User: How does a small protein grip a site that mixes exposed aromatic rings, a short helical patch and a proline-rich loop bearing acidic side chains? The target is 7,8-dihydroneopterin aldolase from Weeksellaceae.

Target sequence: MISEIHLNNIKIYAYHGCLPEENLTGAWYVVNLRVEVDLTQAGKTDDLQHTINYADLSEIIHRRMKQKSNLLEKVCYDILAEIKNYSDQIEGAEIQLAKLDPPMPGNIESASVKMYQKFKPKIHF

Starting minibinder: ERELDVRPERLGRDRYRDEYRYRFRYRFDDGRVLEAESYAERNRRSGRYSFNLYLNLPGRKPLYFYMNLSNLDRFLERVVRVFENLHAEDQ

Predicted complex (target, then binder):
């Protein structure tokens, strides 16, 4: 079975950016997360122990977004690393982080970074 | 009570844009007042705004912020956040 968990359109106000004024004004961000996980046992048993807690994934995202960074790439990289460490059941994850109304000329409604990482299986000796 | 006072002034209009000046005054619970002003252009075709916000606070270098936003309400939200963040830094 190929299965995924999605957290869609998480809207968060945060203060990322290289410019000092960005760190004062902030901006709205939209986060989309997709995690790859085998949900066969959760589907068979109706047991929460066999799935990933959406609230924990949301907390990882919110906690990291509260910490200012210069680059959205750094934020995305760190969130993927925390998701990897959260559970061995997660086989990969994709995050998209969009900054709304970026401080640039033109009719640009958002600028975004998307990152995907396939996680290596843990090997126990 | 914390409230943002906004005084708009229309500066002009041409084929492509509307021009405004906004003057801001924000009072904090401790009686401190911060002021700012912004030049603004509204693109008549897209409806989007560009704002150049200026703050000149005693003991600080002048601060300038450029923003390109879909509407005035989003700008006002950001002005309040700038005032709040600056006030918090001084505490």
């Amino acid at each position: 079975m190929i299965s995924e968990i999605h957290l869609n359109n998480i809207k968060i106000y945060a203060y990322h950016g290289c410019l000092p004024e960005e760190n004062l004004t902030g901006a709205w961000y939209v986060v989309n997360l997709r995690v790859e996980v085998d949900l066969t046992q959760a589907g068979k048993t109706d047991d929460l122990q066999h799935t990933i807690n959406y609230a924990d994934l949301s907390e990882i995202i919110h906690r990291r977004m509260k910490q200012k960074s210069n680059l959205l790439e750094k934020v995305c990289y760190d969130i993927l690393a925390e998701i990897k460490n959260y559970s061995d059941q997660i086989e990969g994850a994709e995050i998209q982080l969009a900054k709304l109304d970026p401080p640039m000329p033109g009719n640009i409604e958002s600028a975004s970074v998307k990152m995907y990482q396939k996680f290596k299986p843990k090997i126990h000796f | 009570e914390r409230e943002l006072d906004v005084r708009p002034e229309r500066l002009g209009r041409d084929r492509y844009r509307d021009e405004y000046r906004y003057r801001f005054r924000y009072r904090f619970d401790d009686g401190r007042v911060l002021e700012a002003e912004s030049y603004a252009e509204r693109n008549r075709r897209s409806g989007r705004y560009s704002f150049n916000l200026y703050l000149n606070l005693p003991g600080r270098k002048p601060l300038y912020f450029y923003m390109n936003l879909s509407n005035l309400d989003r700008f006002l939200e950001r002005v309040v956040r700038v005032f709040e963040n600056l006030h918090a830094e001084d505490q």

Advisor: It has to cover nonpolar surface while finding partners for the charges and backbone groups it takes out of water. The starting design approaches this with two strands and a helix. All structures and binding effects described here are computed predictions, not laboratory measurements. Each candidate is compared with the parent, the best design up to that point.

User: What does Ser46Lys do in the binder?

Advisor: Ser46 sits in a loop and only grazes target Asn107. Predicted binding is essentially unchanged, so the parent stays. Lysine makes the same glancing contact, which suggests a peripheral position. Binder Asn68 loses its hydrogen bond to the backbone of target Gly106 at no evident cost.

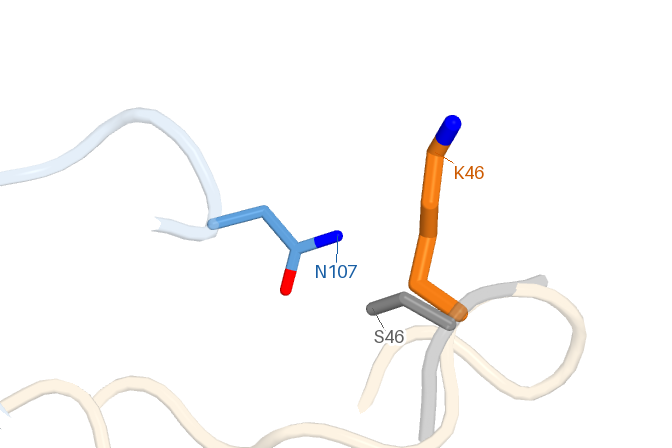
Ser46Lys beside target Asn107, with the old side chain gray, the new one orange and the target blue. The close-ups each come from a single predicted structure, whose polar contacts are dashed; only those that persist from model to model count as bonds in the text.

User: What about Asn68Thr with Arg81Met?

Advisor: Asn68, on the fifth strand, hydrogen-bonds to the backbone of target Gly106. Arg81, on the helix, lies against target Tyr13 and hydrogen-bonds to Tyr15. The pair is computed to be strongly unfavorable, and no reliable bound arrangement emerges. Lost hydrogen bonding is a plausible cause, though neither mutation can be singled out.

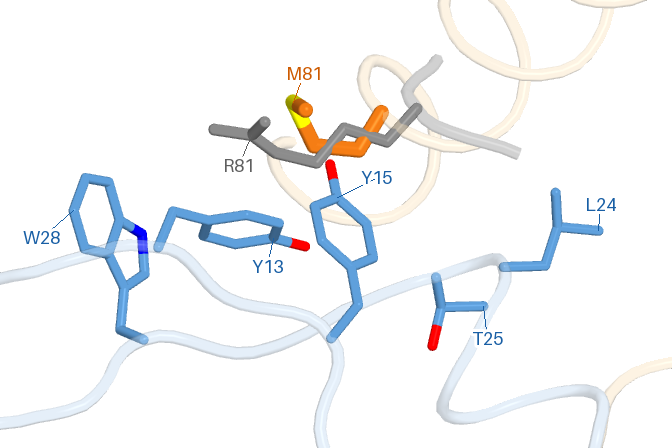
Arg81Met with target Tyr13, Tyr15, Leu24, Thr25 and Trp28.

User: And Tyr66Gln with Glu77Leu?

Advisor: Tyr66, on the fifth strand, rests on target Pro103, Met104 and Pro105, while Glu77, on the helix, hydrogen-bonds to target Trp28. Predicted binding is greatly reduced, and the binder's placement becomes uncertain. Glutamine has no ring to lay against prolines, and leucine's side chain cannot accept a hydrogen bond; either could matter.

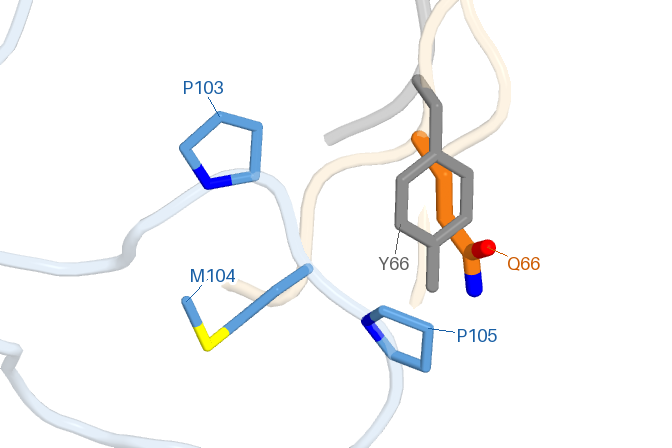
Tyr66Gln with target Pro103, Met104 and Pro105.

User: How does Asp30Ser with Tyr66Arg fare?

Advisor: Asp30 is a loop residue with no lasting target contact, and Tyr66 covers the target's proline-rich stretch. This candidate is computed to be unfavorable. It has no dependable docked structure. Losing the aromatic ring seems the likelier cause, but an effect of Asp30Ser cannot be excluded.

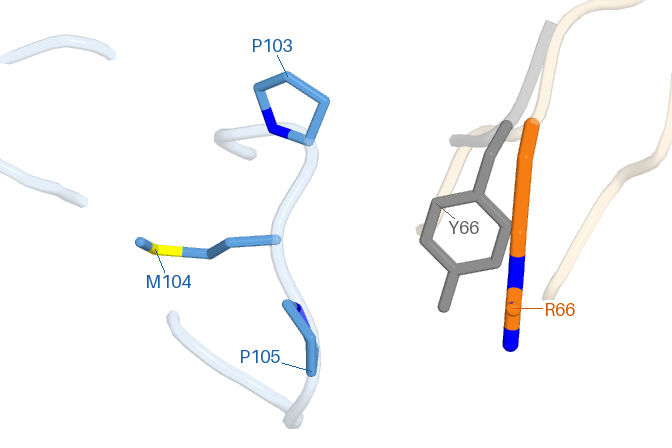
Tyr66Arg with target Pro103, Met104 and Pro105.

User: What happens with Arg74His and Arg78Trp?

Advisor: Both are on the helix. Arg74 brushes target Asp101, while Arg78 lies on target Thr25 and hydrogen-bonds to the Gly26 backbone. Predicted binding is sharply reduced, with no well-defined complex. Rigid rings may be poor substitutes for long, flexible, positive side chains near an aspartate.

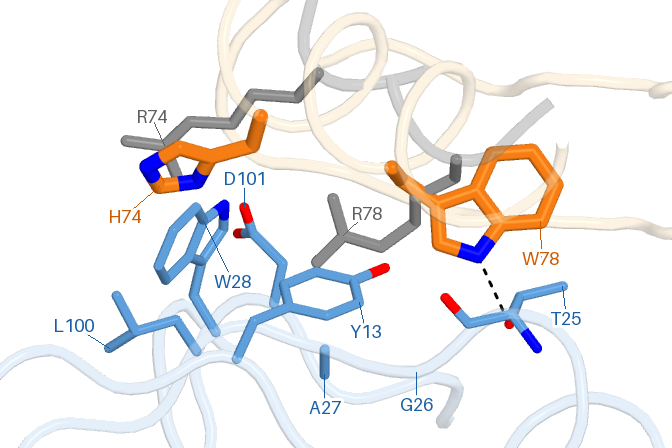
Arg78Trp and Arg74His with target residues including Thr25, Gly26 and Asp101.

User: And Arg7Asp with Met67Tyr?

Advisor: Arg7, on the first strand, has no consistent target partner; Met67, on the fifth, touches target Thr25. Together the mutations are computed to be unfavorable, so the starting design remains the parent. The binder cannot be placed reliably. Tyrosine may fit poorly where methionine can bend, although the charge reversal could also contribute.

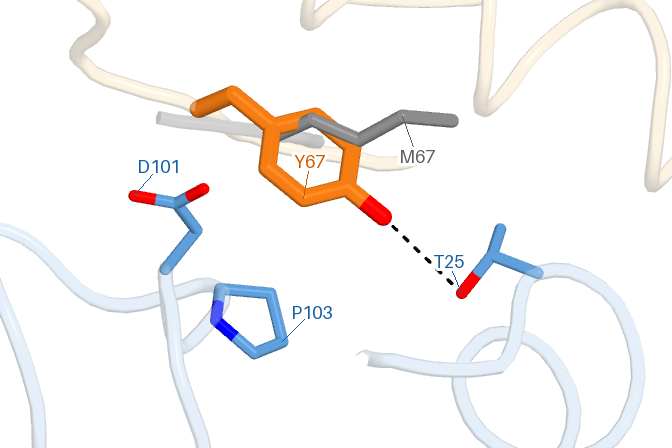
Met67Tyr with target Thr25, Asp101 and Pro103.

User: What about Phe65Ile with Ser70Ala?

Advisor: Phe65, on the fifth strand, contacts target Glu21, Leu24 and Thr25, and loop residue Ser70 skims target Asp101. Predicted binding is greatly improved, and this candidate becomes the parent. Ile65 keeps the Glu21 and Thr25 contacts, Ala70 still skims Asp101, and binder Arg78 now leans on target Tyr13. A compact, beta-branched residue may suit both the strand and the space, but the credit belongs to the pair.

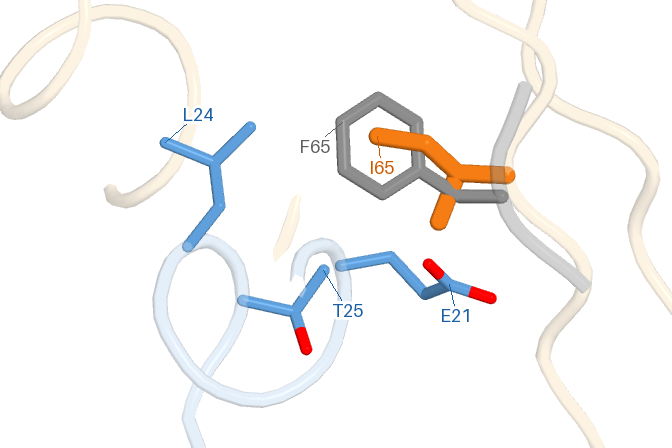
Phe65Ile with target Glu21, Leu24 and Thr25.

User: From that parent, what do Arg78Met and Asn85Phe do?

Advisor: Arg78 touches target Tyr13 and Thr25 and hydrogen-bonds to Tyr13. Asn85, further along the helix, hydrogen-bonds to the backbone of target Leu24. The combination is computed to be highly unfavorable, leaving the bound geometry unresolved. Neither new side chain can donate those hydrogen bonds, which may explain the loss.

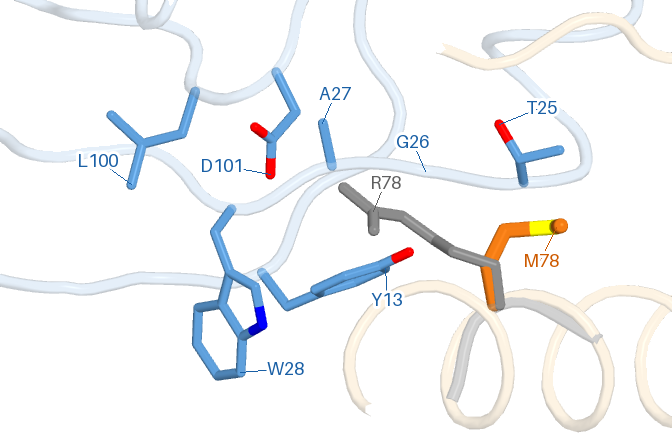
Arg78Met laid onto the parent's pose, near target residues including Tyr13, Thr25 and Asp101.

User: And Leu63Gly with Asn85Val?

Advisor: Leu63, on the fifth strand, just reaches target Leu24, whose backbone is the partner of binder Asn85. There is a large reduction in predicted binding, and no trustworthy placement. Valine, like phenylalanine, lacks the amide needed for that bond, while glycine may loosen the strand.

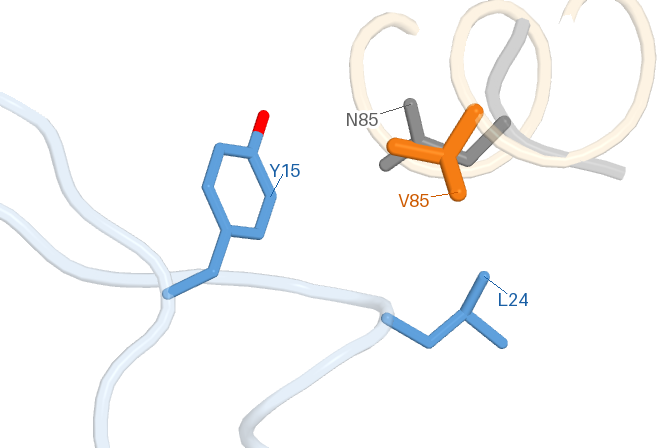
Asn85Val with target Tyr15 and Leu24.

User: What does Arg81His do alone?

Advisor: Arg81 lies against target Tyr13 and hydrogen-bonds to Tyr15. Predicted binding is reduced. Histidine touches both rings and keeps the hydrogen bond, but binder Tyr66 loses target Pro103 and Met104, and binder Arg78 loses its bond to Tyr13. The shorter side chain may preserve its own contacts by shifting the binder at the expense of others.

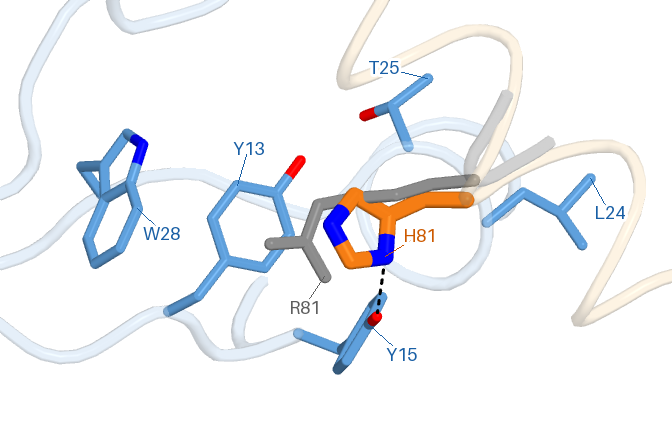
Arg81His with target Tyr13, Tyr15, Leu24, Thr25 and Trp28.

User: How about Leu69Val?

Advisor: Leu69, on the fifth strand, rests against target Asp101. The mutation is computed to be favorable and is carried forward. Valine keeps that contact, while binder Arg78 leaves target Tyr13 to touch Ala27 and hydrogen-bond to the backbones of Leu100 and Asp101. The smaller residue may give that arginine room to reach the target loop.

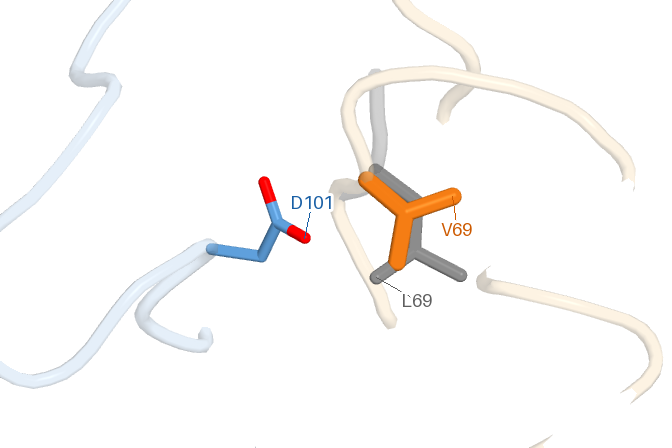
Leu69Val beside target Asp101.

User: What about Leu34Trp with Ser50Thr?

Advisor: They sit on the third and fourth strands, and neither maintains contact with the target. Predicted binding is improved, so both join the parent. The new residues also stay off the interface, but binder Asn68 gains a hydrogen bond to the backbone of target Met104. A subtle adjustment of the sheet is possible; direct contacts do not explain the gain.

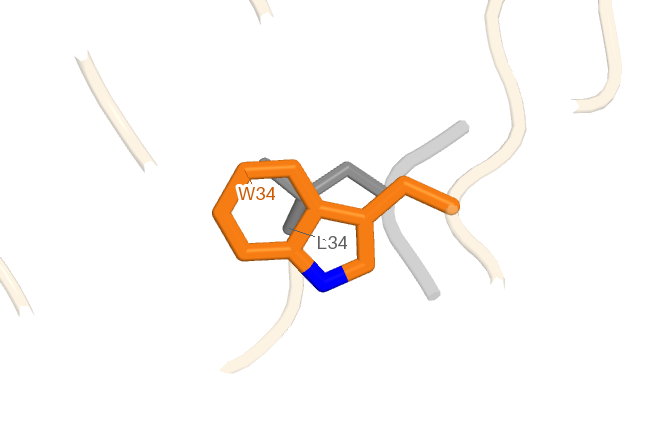
Leu34Trp, with no target residue near enough to be drawn.

User: And Asn68Phe with Leu86Phe?

Advisor: Asn68 now hydrogen-bonds to the backbones of target Met104 and Gly106, and Leu86, on the helix, touches target Leu24. This pair is computed to be unfavorable. Phe68 lies on target Pro103, Met104 and Pro105, and Phe86 retains Leu24. However, binder Tyr66 loses Pro103 and Met104, and binder Arg81 loses its bond to target Tyr15. Phe68 may sacrifice hydrogen bonds merely to compete for surface already covered, though its effect is not isolated.

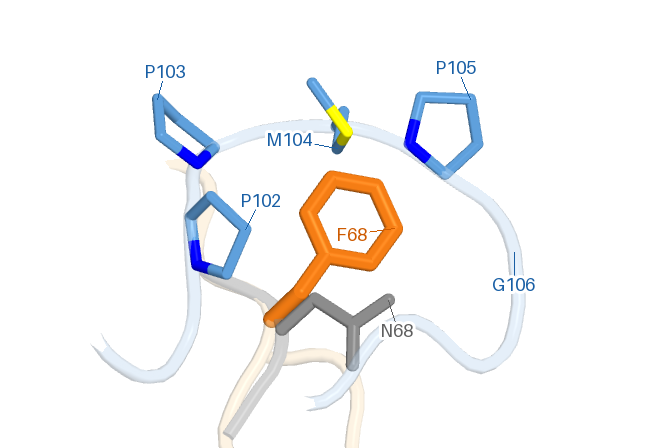
Asn68Phe with the target loop from Pro102 to Gly106.

User: What does Arg48Lys do?

Advisor: Arg48, on the fourth strand, forms a salt bridge with target Asp101 and touches Asn107. Predicted binding is greatly reduced. Lysine instead hydrogen-bonds to the backbone of target Ile108. Binder Tyr66 also comes off target Pro103 and Met104, and binder Arg78 off target Thr25. Positive charge alone appears insufficient: arginine's reach and flat guanidinium group probably matter.

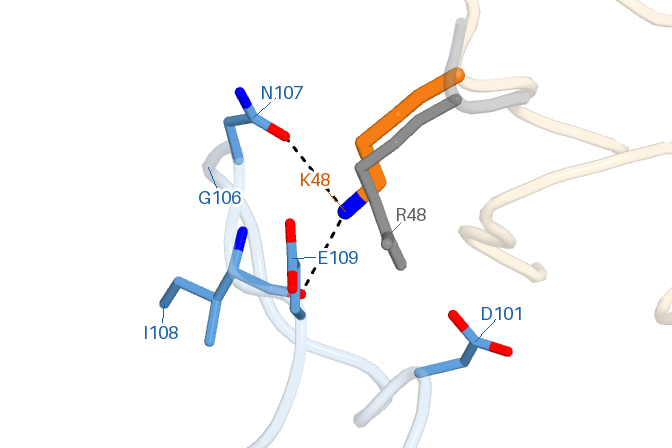
Arg48Lys with target Asp101, Gly106, Asn107, Ile108 and Glu109.

User: How do Tyr66Ile and Ala70Arg fare?

Advisor: Tyr66 covers target Pro103 and Met104, and Ala70 hydrogen-bonds through its backbone to target Asp101. The candidate is computed to be strongly unfavorable. Arg70 keeps that bond and adds a salt bridge to target Glu109, and binder Arg48 gains a hydrogen bond to target Asn107. But Ile66 has no stable contact, binder Asn68 and Arg81 lose their bonds to target Gly106 and Tyr15, and binder Arg78 leaves target Thr25. The new polar contacts apparently cannot offset these losses.

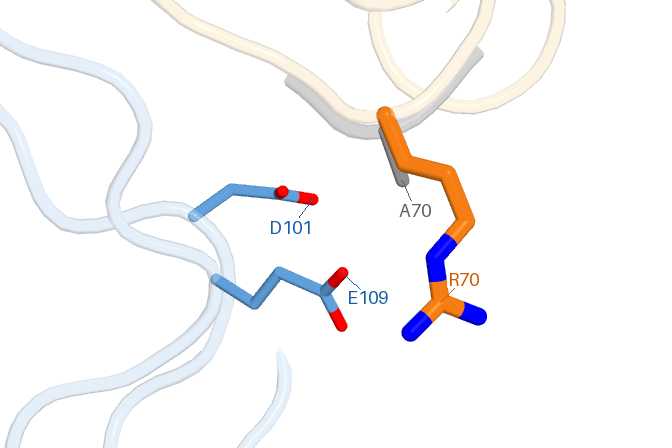
Ala70Arg with target Asp101 and Glu109.

User: And His87Tyr?

Advisor: His87 is on the helix, without a persistent target contact. Predicted binding stays about the same, and the parent is kept. Tyrosine finds no partner either, which probably explains the indifference.

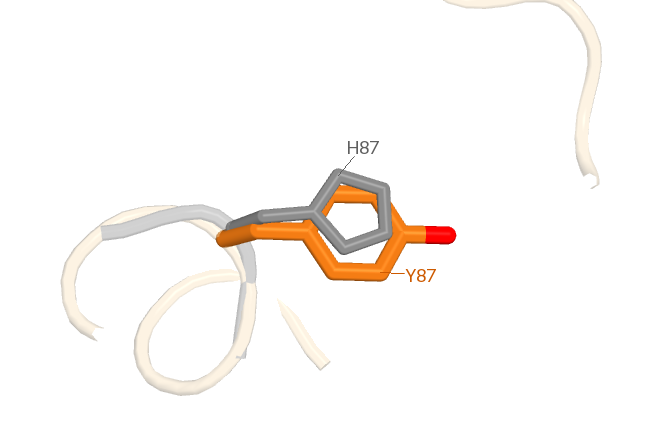
His87Tyr, with no target residue close enough to show.

User: What about Arg48Asp with Met67Tyr?

Advisor: Arg48 pairs with target Asp101 and touches Asn107, while Met67 meets target Thr25. Predicted binding is severely reduced, and no convincing complex forms in the model. Aspartate would be expected to replace attraction to Asp101 with repulsion. Met67Tyr may contribute too, having appeared in another unfavorable pair.

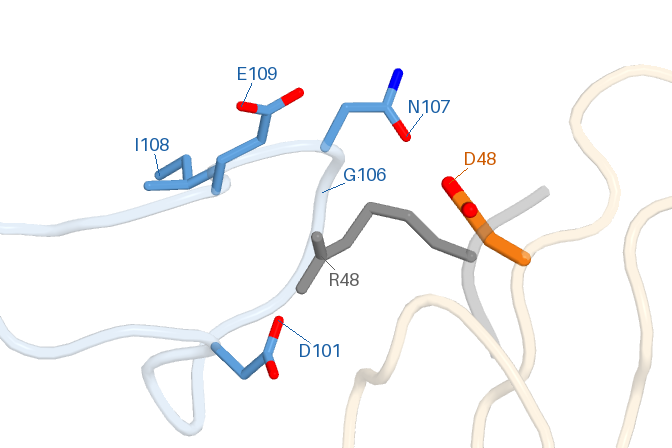
Arg48Asp with target Asp101, Gly106, Asn107, Ile108 and Glu109.

User: Which design comes out best overall?

Advisor: The one carrying Leu34Trp, Ser50Thr, Phe65Ile, Leu69Val and Ser70Ala. Its predicted binding is greatly improved over the start, and its interface is modelled with confidence.

Final sequence: ERELDVRPERLGRDRYRDEYRYRFRYRFDDGRVWEAESYAERNRRSGRYTFNLYLNLPGRKPLYIYMNVANLDRFLERVVRVFENLHAEDQ

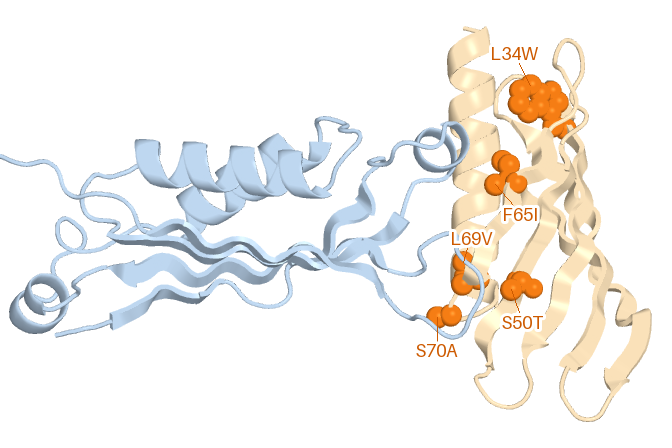
The whole final complex, with the target pale blue, the binder pale orange and the side chains that differ from the start as orange spheres.

User: So what does this target want from a binder?

Advisor: The predictions favor arginine at binder position 48, facing target Asp101, and at 81, facing target Tyr13 and Tyr15. Single mutations support both, as they do valine over leucine at 69. In the final model, binder Arg74, Arg78 and the Ala70 backbone also converge on Asp101.

With evidence only from paired mutations, the predictions favor keeping an aromatic ring at 66 against the target's proline-rich loop, asparagines at 68 and 85 for exposed target backbone, arginine at 78, and glutamate at 77 for target Trp28. Nonpolar binder residues Ile65, Met67, Val82 and Leu86 cover the target patch around Leu24 and Thr25. Ile65 is favored together with Ala70, and Trp34 together with Thr50, away from the interface.

The predictions argue against shortening the arginines at 48 and 81, placing negative charge opposite target Asp101, trading hydrogen-bonding side chains for hydrophobic ones, and adding contacts at the cost of binder Tyr66's place on the target loop.